The binder covered a loop-rich surface of an inorganic pyrophosphatase from Actinomycetota. That surface took in two neighbouring loops early in the target chain, the end of a helix, and a stretch of glycine, proline and leucine near the C-terminus, and it offered mostly exposed backbone and small nonpolar patches. All structures and outcomes here came from computational prediction, and none was confirmed by experiment.

Target sequence: MQLEMVVEIPEGSRNKYEMDHAIGRIRLDRTLFTAAQYPADYGYIPGTVAENGDPLDALVPLGQPTFPGCTVRVRPVAVFWMHDENGPDAKILCVATDDPRMDHIRDLNDVPQHQLNEISHFFDIYKELEPCKSGEARGWQGLADAERLVNDARRRADAGEGLPGLPAPALGARHFDDGREHRTA

Starting binder sequence: MKLTKKQIKRFRAYAYVLIENAKEEEDLQYYRSVYAKLEEYKRTGNPETAEALYEEGMDLRKIFYEKKNQ

The predicted pose of the binder on its target:
């Protein structure tokens, strides 16, 4: 599976940049209250809608930072789960598709443990000094689960399948209207 | 009137998808304006804007499903 991701926050940044979709430009949301720095380039996968209604999040360790707004050609290898003040959150761990030095990293078990620990630790602590914000690492899943999440998020973007809130109209949309939606209060 | 968290998430998702796929500048500006209002409402909960914003959100829902039918 090959994806494009849009980098919002380069590796090493304390600045939390976000795409402001209302104006189509990068906005500084805030500087983190801790001295912690993003452990990899971080952003989103265009053409996706996660269960929380936002584009699906992604990370790509490149060894050097890119810049806010950079598009990178990537492939998924794992998914990181966490909880924050808004509930469950998933982040797709990717590698660059055009870098042969990454060809040996195909699935979660191929990723160096210290790198998984670094990412988990960052998301555990990065909001710790901020009022009314939280983060708690929940663990990792492999390539099959990462690809399933991407495919589900693409279907949400294309067909509205599984969008939170009101069900789709009855005509032609009956299959995803099971009466149970994944939402956090 | 208040918008629920569920309604806000759904309307934002419609707006986001429509923004990404907009082909005309006037449509893009409209979708972006509703997205911006939803983001502000999420931060403020201003009840004075809730009814108009609900109507705009439902309009985006209608447009989203019309585009699904081609």
């Amino acid at each position: 599976m090959q994806l494009e991701m849009v980098v919002e926050i380069p590796e090493g940044s304390r600045n939390k940049y976000e795409m402001d979709h209302a104006i189509g430009r990068i906005r500084l949301d805030r500087t983190l209250f801790t001295a912690a720095q993003y452990p990899a380039d971080y952003g989103y996968i265009p053409g996706t809608v996660a269960e929380n209604g936002d584009p699906l999040d992604a990370l790509v360790p490149l060894g050097q930072p890119t810049f806010p707004g950079c598009t990178v050609r990537v492939r998924p290898v794992a998914v990181f789960w966490m909880h924050d003040e808004n509930g469950p959150d998933a982040k797709i761990l990717c590698v660059a598709t055009d870098d042969p030095r990454m060809d040996h990293i195909r699935d979660l078990n191929d990723v160096p443990q210290h790198q998984l620990n670094e990412i988990s630790h960052f998301f555990d602590i990065y909001k710790e000094l901020e009022p009314c914000k939280s983060g708690e690492a929940r663990g990792w899943q492999g390539l099959a689960d990462a690809e399933r999440l991407v495919n589900d998020a693409r279907r949400r973007a294309d067909a509205g399948e599984g969008l939170p809130g009101l069900p789709a109209p009855a005509l032609g949309a009956r299959h995803f209207d099971d009466g149970r939606e994944h939402r956090t209060a | 009137m208040k918008l629920t968290k569920k309604q806000i998430k759904r309307f934002r998702a419609y707006a986001y998808v429509l923004i990404e796929n907009a082909k005309e500048e006037e449509d893009l500006q409209y979708y972006r304006s509703v997205y911006a209002k939803l983001e502000e409402y999420k931060r403020t909960g201003n009840p004075e804007t809730a009814e108009a914003l609900y109507e705009e959100g439902m309009d985006l829902r209608k447009i989203f499903y019309e585009k699904k039918n081609q």

The starting design, a 70-residue minibinder with three helices, was the first reference. Its first helix ran across the site, with Arg12 forming a salt bridge to target Asp54. The second helix met target His21 and Ala22, and the third reached target Ala159 and Gly160.

In the Lys6Glu/Arg10Gln mutant, the predicted interaction with the target was strengthened. Both positions lay on the binder's first helix. Lys6 had only grazed target Pro164, whereas Glu6 rested against it. Arg10 had hydrogen-bonded to the backbone of target Leu163, Pro164 and Gly165, while Gln10, in a shifted pose, simply contacted Pro164 and Leu166. Less positive charge may have suited this uncharged stretch, but neither mutation was tested alone. Both were carried forward in the new reference.

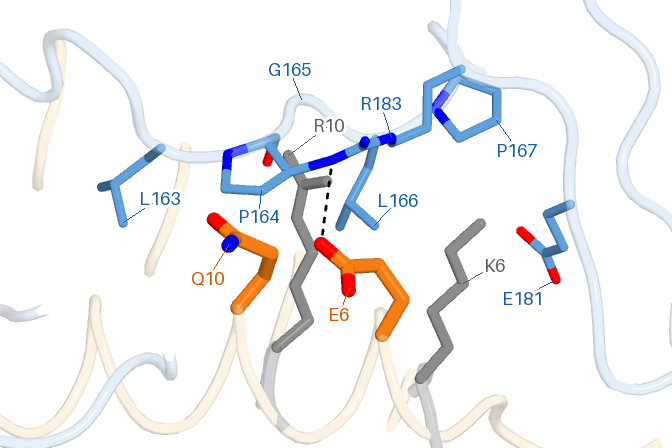
Binder mutations Lys6Glu and Arg10Gln are shown near target Leu163 to Pro167, with old side chains in gray, new ones in orange and target residues in blue. Dashes in these pictures mark polar contacts in a single prediction; the text counts only contacts that most of the models share.

Calculations indicated that Glu6Lys with Phe64Tyr strongly disfavored complex formation. Restoring lysine cost binder position 6 its contact with target Pro164. On the third helix, Phe64 had lain against target Ala159 and Gly160, and Tyr64 added hydrogen bonds to the backbone from Ala159 to Glu161. The pose moved, however, and binder Lys9 left target Asn52. The new bonds evidently did not make up for the other changes, and the reference stood.

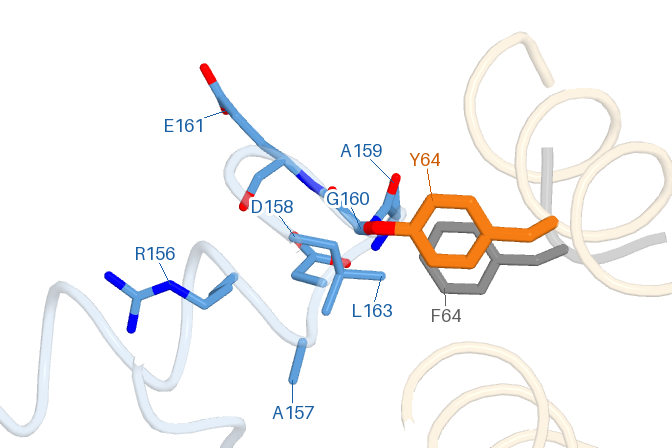
Binder Phe64Tyr is shown beside target Arg156 to Glu161 and Leu163.

Predicted binding by the Glu6Thr/Tyr16Ile mutant trailed far behind the reference. Thr6 gave up target Pro164 for glancing contacts. Tyr16, in the middle of the first helix, had spanned target His21, Val49 and Pro55, and Ile16 no longer reached Val49. A shorter, branched side chain may have filled this space poorly, although the two effects could not be separated. The mutant was dropped.

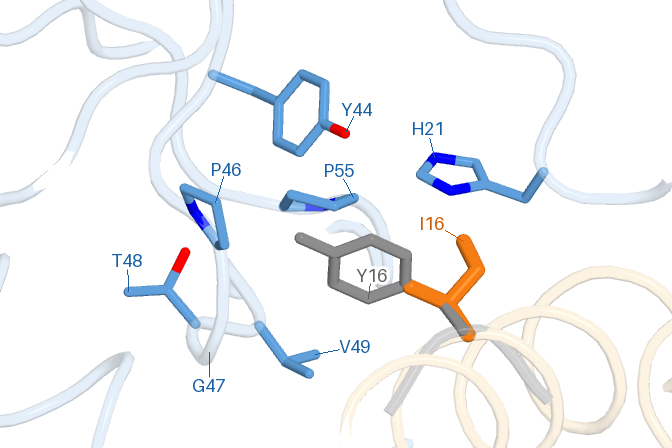
Binder Tyr16Ile is shown among target His21, Gly47, Val49 and Pro55.

With Tyr16Phe and Glu20Ala, the interaction was expected to be heavily disfavored. The binder could not be placed reliably, so its new contacts were unknown. The mutations removed the hydroxyl of Tyr16 and the carboxylate of Glu20, which had hydrogen-bonded to the backbone of target Gly47. Stripping both polar groups from this part of the first helix was a plausible cause, and neither mutation was kept.

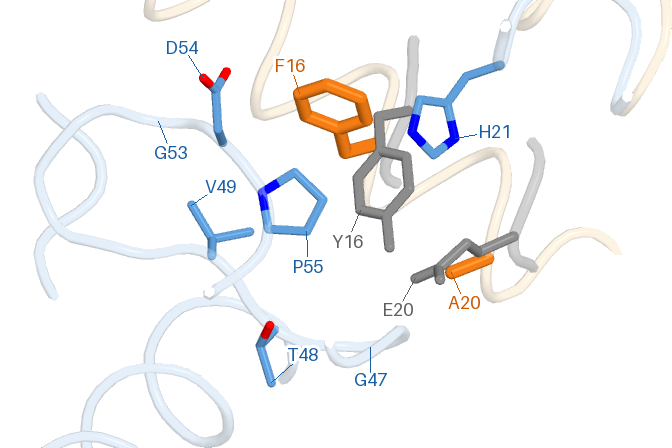
Binder Tyr16Phe and Glu20Ala are shown near target His21, Gly47, Val49 and Pro55.

Combining Tyr14Phe with Val17Ala brought a large loss of predicted affinity. In the reference, these first-helix residues had touched target Leu163 and Ala157, respectively. Alanine would offer less nonpolar surface to Ala157, but the mutant's pose was too uncertain to confirm that explanation. The reference was retained.

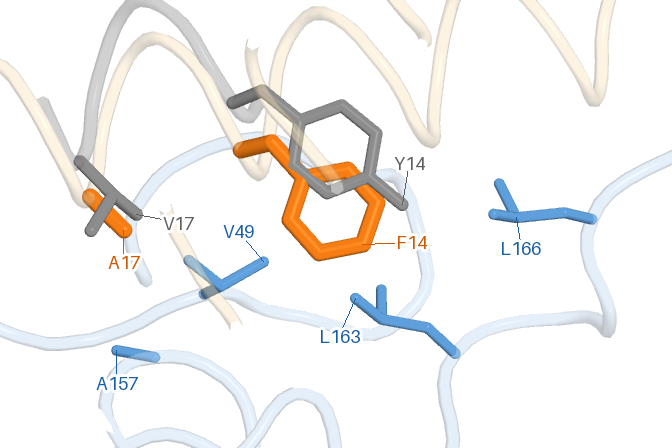
Binder Tyr14Phe and Val17Ala are shown with target Val49, Ala157, Leu163 and Leu166.

The Lys9Met/Arg12Phe mutant greatly underperformed the reference in the predictions. Binder Lys9 had lain along target Asn52 and Gly53, next to the salt bridge from Arg12 to target Asp54. No dependable complex emerged. Two nonpolar side chains were probably a poor match for this polar, acidic loop, and phenylalanine could not replace the ion pair. The mutant was discarded.

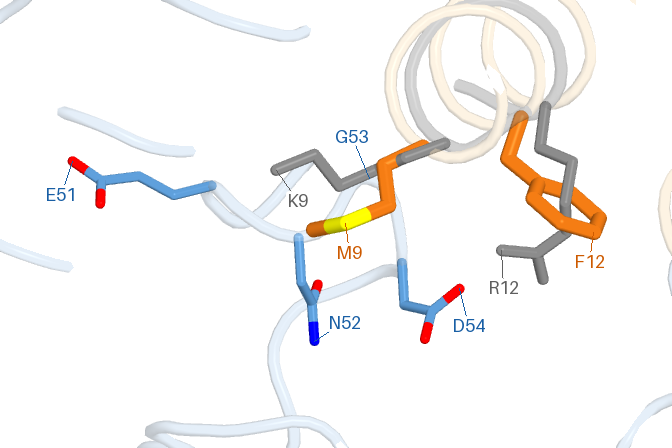
Binder Lys9Met and Arg12Phe are shown beside target Glu51 to Asp54.

In the Tyr16Asp/Phe64Leu mutant, the modelled interaction was severely weakened. Again the binder's position was unresolved. Aspartate put a short, charged group where a ring had covered target His21, Val49 and Pro55, and leucine removed the flat face that had met target Ala159 and Gly160. Either loss could have mattered, and both mutations were set aside.

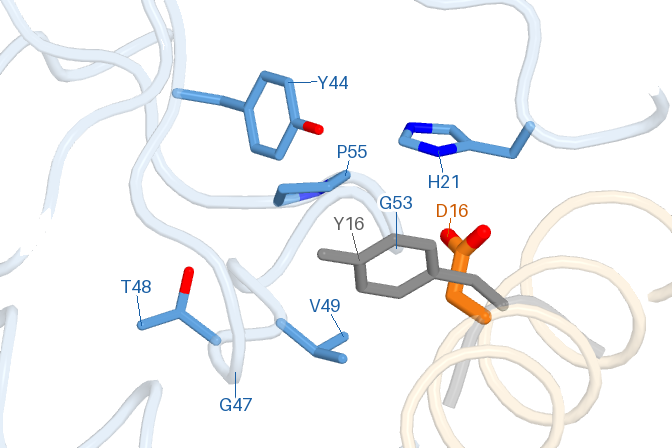
Binder Tyr16Asp is shown near target His21, Val49 and Pro55, with the mutant laid onto the earlier design's pose.

Calculations indicated that Ala36Arg with Ala50Val was roughly neutral toward complex formation. On the second helix, Arg36 made fuller contact with target Ala22 than alanine had, while position 50 on the third helix stayed clear of the target. The pose shifted, but the extra contact brought no evident benefit, so the reference did not change.

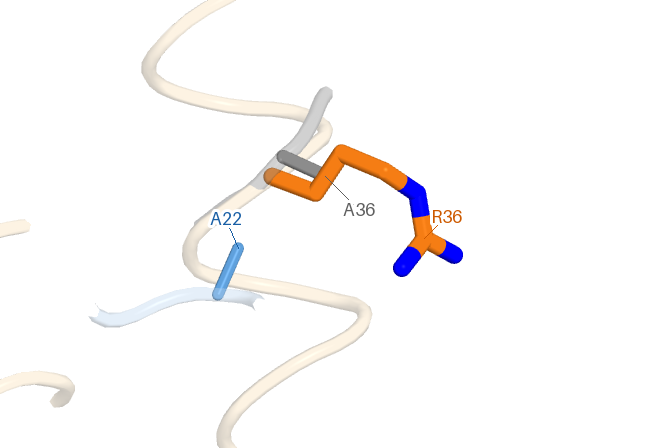
Binder Ala36Arg is shown next to target Ala22.

Predicted binding by the Met1His mutant resembled that of the reference. The binder's N-terminal methionine had only brushed target His175, and histidine made no lasting contact in the shifted pose. This terminus appeared to contribute little, and Met1 stayed.

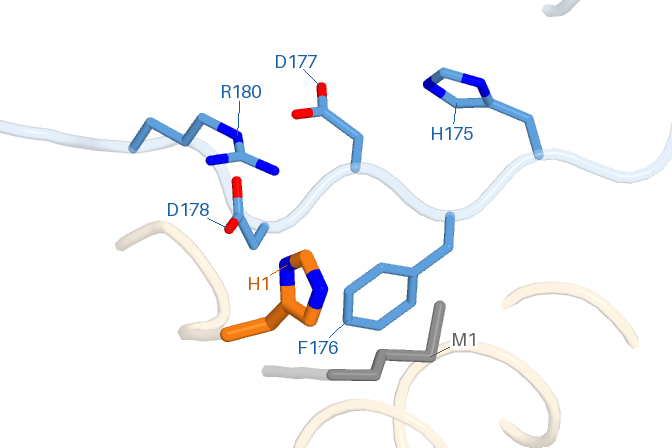
Binder Met1His is shown near target His175 to Asp178 and Arg180.

With Glu20His and Ala36Gly, the interaction was expected to be favored. Glu20 had hydrogen-bonded to the backbone of target Gly47. His20 instead rested on Pro46 and Gly47, and binder Tyr16 now bonded to the Gly47 backbone. Binder Glu55 also gained a salt bridge to target Arg174. Gly36, like alanine, hardly reached target Ala22. An imidazole ring could suit a flat proline-glycine surface, although its effect was not isolated. Both mutations entered the reference.

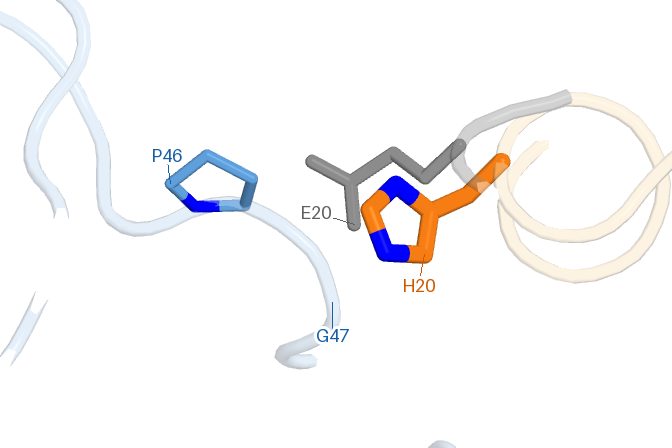
Binder Glu20His is shown against target Pro46 and Gly47.

Tyr14Ala produced a gain in predicted affinity. The tyrosine had leaned on target Leu163, which alanine scarcely touched. The binder resettled, so that its Gln10 contacted Leu163 and hydrogen-bonded to that residue's backbone, and its Phe64 reached target Ala157. Some contacts were lost, including the bridge from binder Glu55 to target Arg174. Removing the bulky ring probably let its neighbours fit the target better. This also made Val17Ala the likelier culprit in the earlier Tyr14Phe/Val17Ala pair, without proving it. The mutant became the reference.

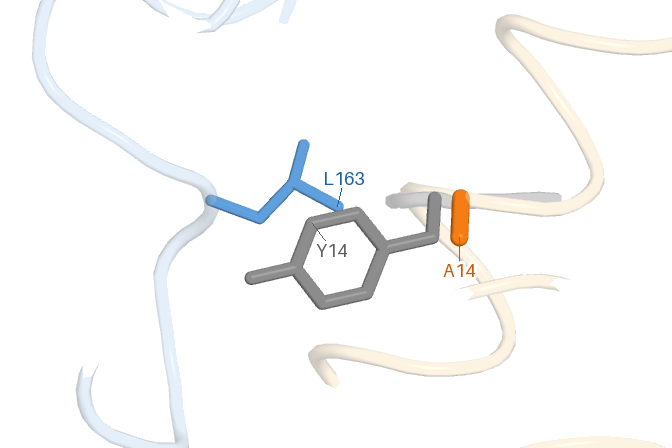
Binder Tyr14Ala is shown beside target Leu163.

The Arg61Phe/Tyr65Arg mutant underperformed the reference in the predictions. On the third helix, Arg61 had hydrogen-bonded to the backbone of target Pro167. Tyr65 had bonded to the backbone of Leu163 while nestling among Ala159, Gly162, Ala168 and Pro169. In the altered pose, Phe61 met target Leu163 and Leu166, and Arg65 only skimmed Gly165. Losing the backbone bonds and the tyrosine's broad contact offered a likely explanation. Neither mutation was adopted.

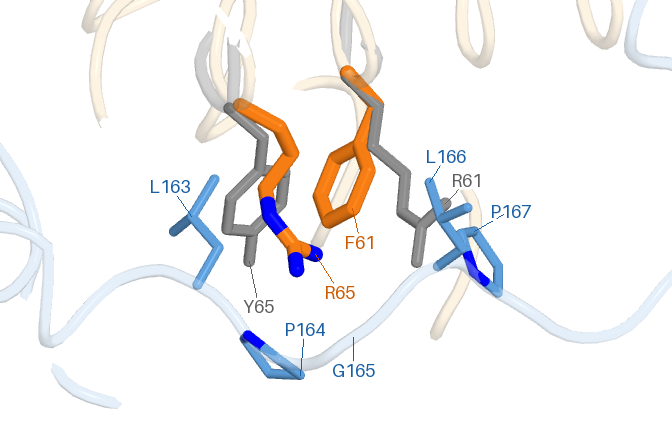
Binder Arg61Phe and Tyr65Arg are shown near target Leu163 to Pro167, with the old binder laid onto the new pose.

In the Lys9Glu/Tyr16Leu mutant, the predicted interaction was sharply weakened. The model gave no trustworthy placement. Glu9 would bring negative charge toward the acidic loop where Lys9 had touched target Asn52. Leu16 could supply neither a ring for target His21 and Pro55 nor a side-chain hydrogen bond to Gly47. The reference stood.

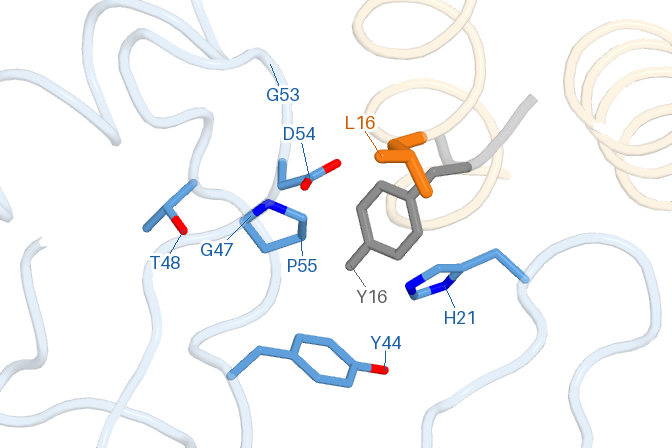
Binder Tyr16Leu is shown among target His21, Gly47, Asp54 and Pro55.

Calculations indicated that Tyr35Met with Phe64Tyr markedly disfavored complex formation. On the second helix, Tyr35 had covered target His21 and Ala22, but Met35 kept only Ala22. Tyr64 hydrogen-bonded to the backbone of target Arg156 and lost the contacts Phe64 had made with Ala157 and Ala159. Both mutants carrying Tyr64 had now shifted and fared poorly, suggesting that its hydroxyl disturbed the fit, though each carried another mutation. This one was also rejected.

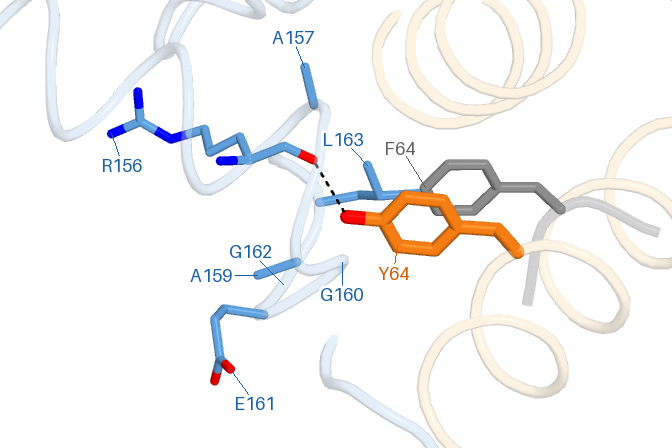
Binder Phe64Tyr is shown near target Arg156, Ala157, Ala159, Gly160 and Leu163.

Predicted binding by the Gln10Tyr/Arg61Ile mutant trailed that of the reference. Binder Gln10 had hydrogen-bonded to the backbone of target Leu163, Pro164 and Leu166, and Tyr10 retained only the Pro164 bond. Ile61 exchanged the bond to Pro167 for nonpolar contact with target Leu166 and Leu171, and the pose moved. As with Phe61, hydrophobic contact seemed a poor trade for backbone hydrogen bonding, and the mutations were not kept.

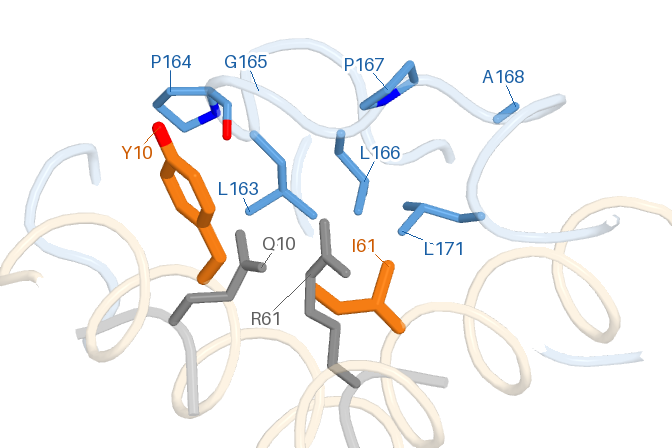
Binder Gln10Tyr and Arg61Ile are shown along target Leu163 to Ala168 and Leu171.

The best design was therefore the Tyr14Ala mutant, which also carried Lys6Glu, Arg10Gln, Glu20His and Ala36Gly. Its interface was modelled with confidence, and its predicted binding far surpassed that of the starting design.

Final binder sequence: MKLTKEQIKQFRAAAYVLIHNAKEEEDLQYYRSVYGKLEEYKRTGNPETAEALYEEGMDLRKIFYEKKNQ

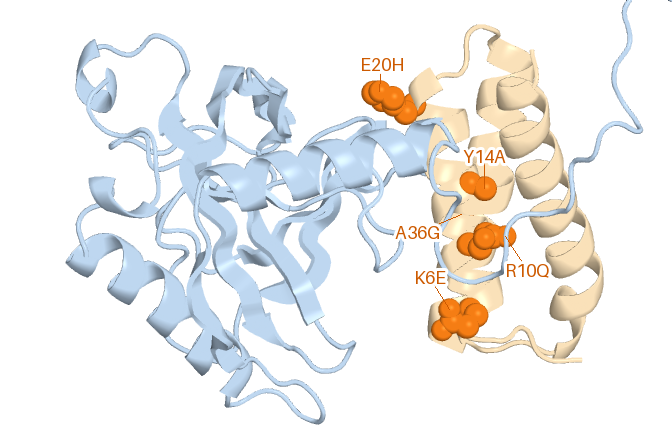
The final complex is shown with the target in pale blue, the binder in pale orange and the side chains that differ from the start as orange spheres.

Overall, the predictions favored a binder that hydrogen-bonded to this target's exposed backbone and laid rings on its small nonpolar patches. Along target Leu163 to Pro169, they favored the polar side chains of binder Gln10, Arg61 and Tyr65, with Glu6 alongside and a small residue at position 14. Around target His21, Pro46, Gly47 and Pro55, they favored binder Tyr16, His20 and Tyr35. Binder Lys9 and Arg12 supplied positive charge at the loop bearing target Asp54, while Val17 and Phe64 gave nonpolar cover to target Ala157.

The changes to avoid were replacing binder Tyr16, removing positive charge at positions 9 and 12, making position 61 hydrophobic and adding a hydroxyl at position 64. These cautions all rested on paired mutations, so the share of each position remained an inference. Only the predicted benefit of trimming binder Tyr14 to alanine was shown by a single mutation.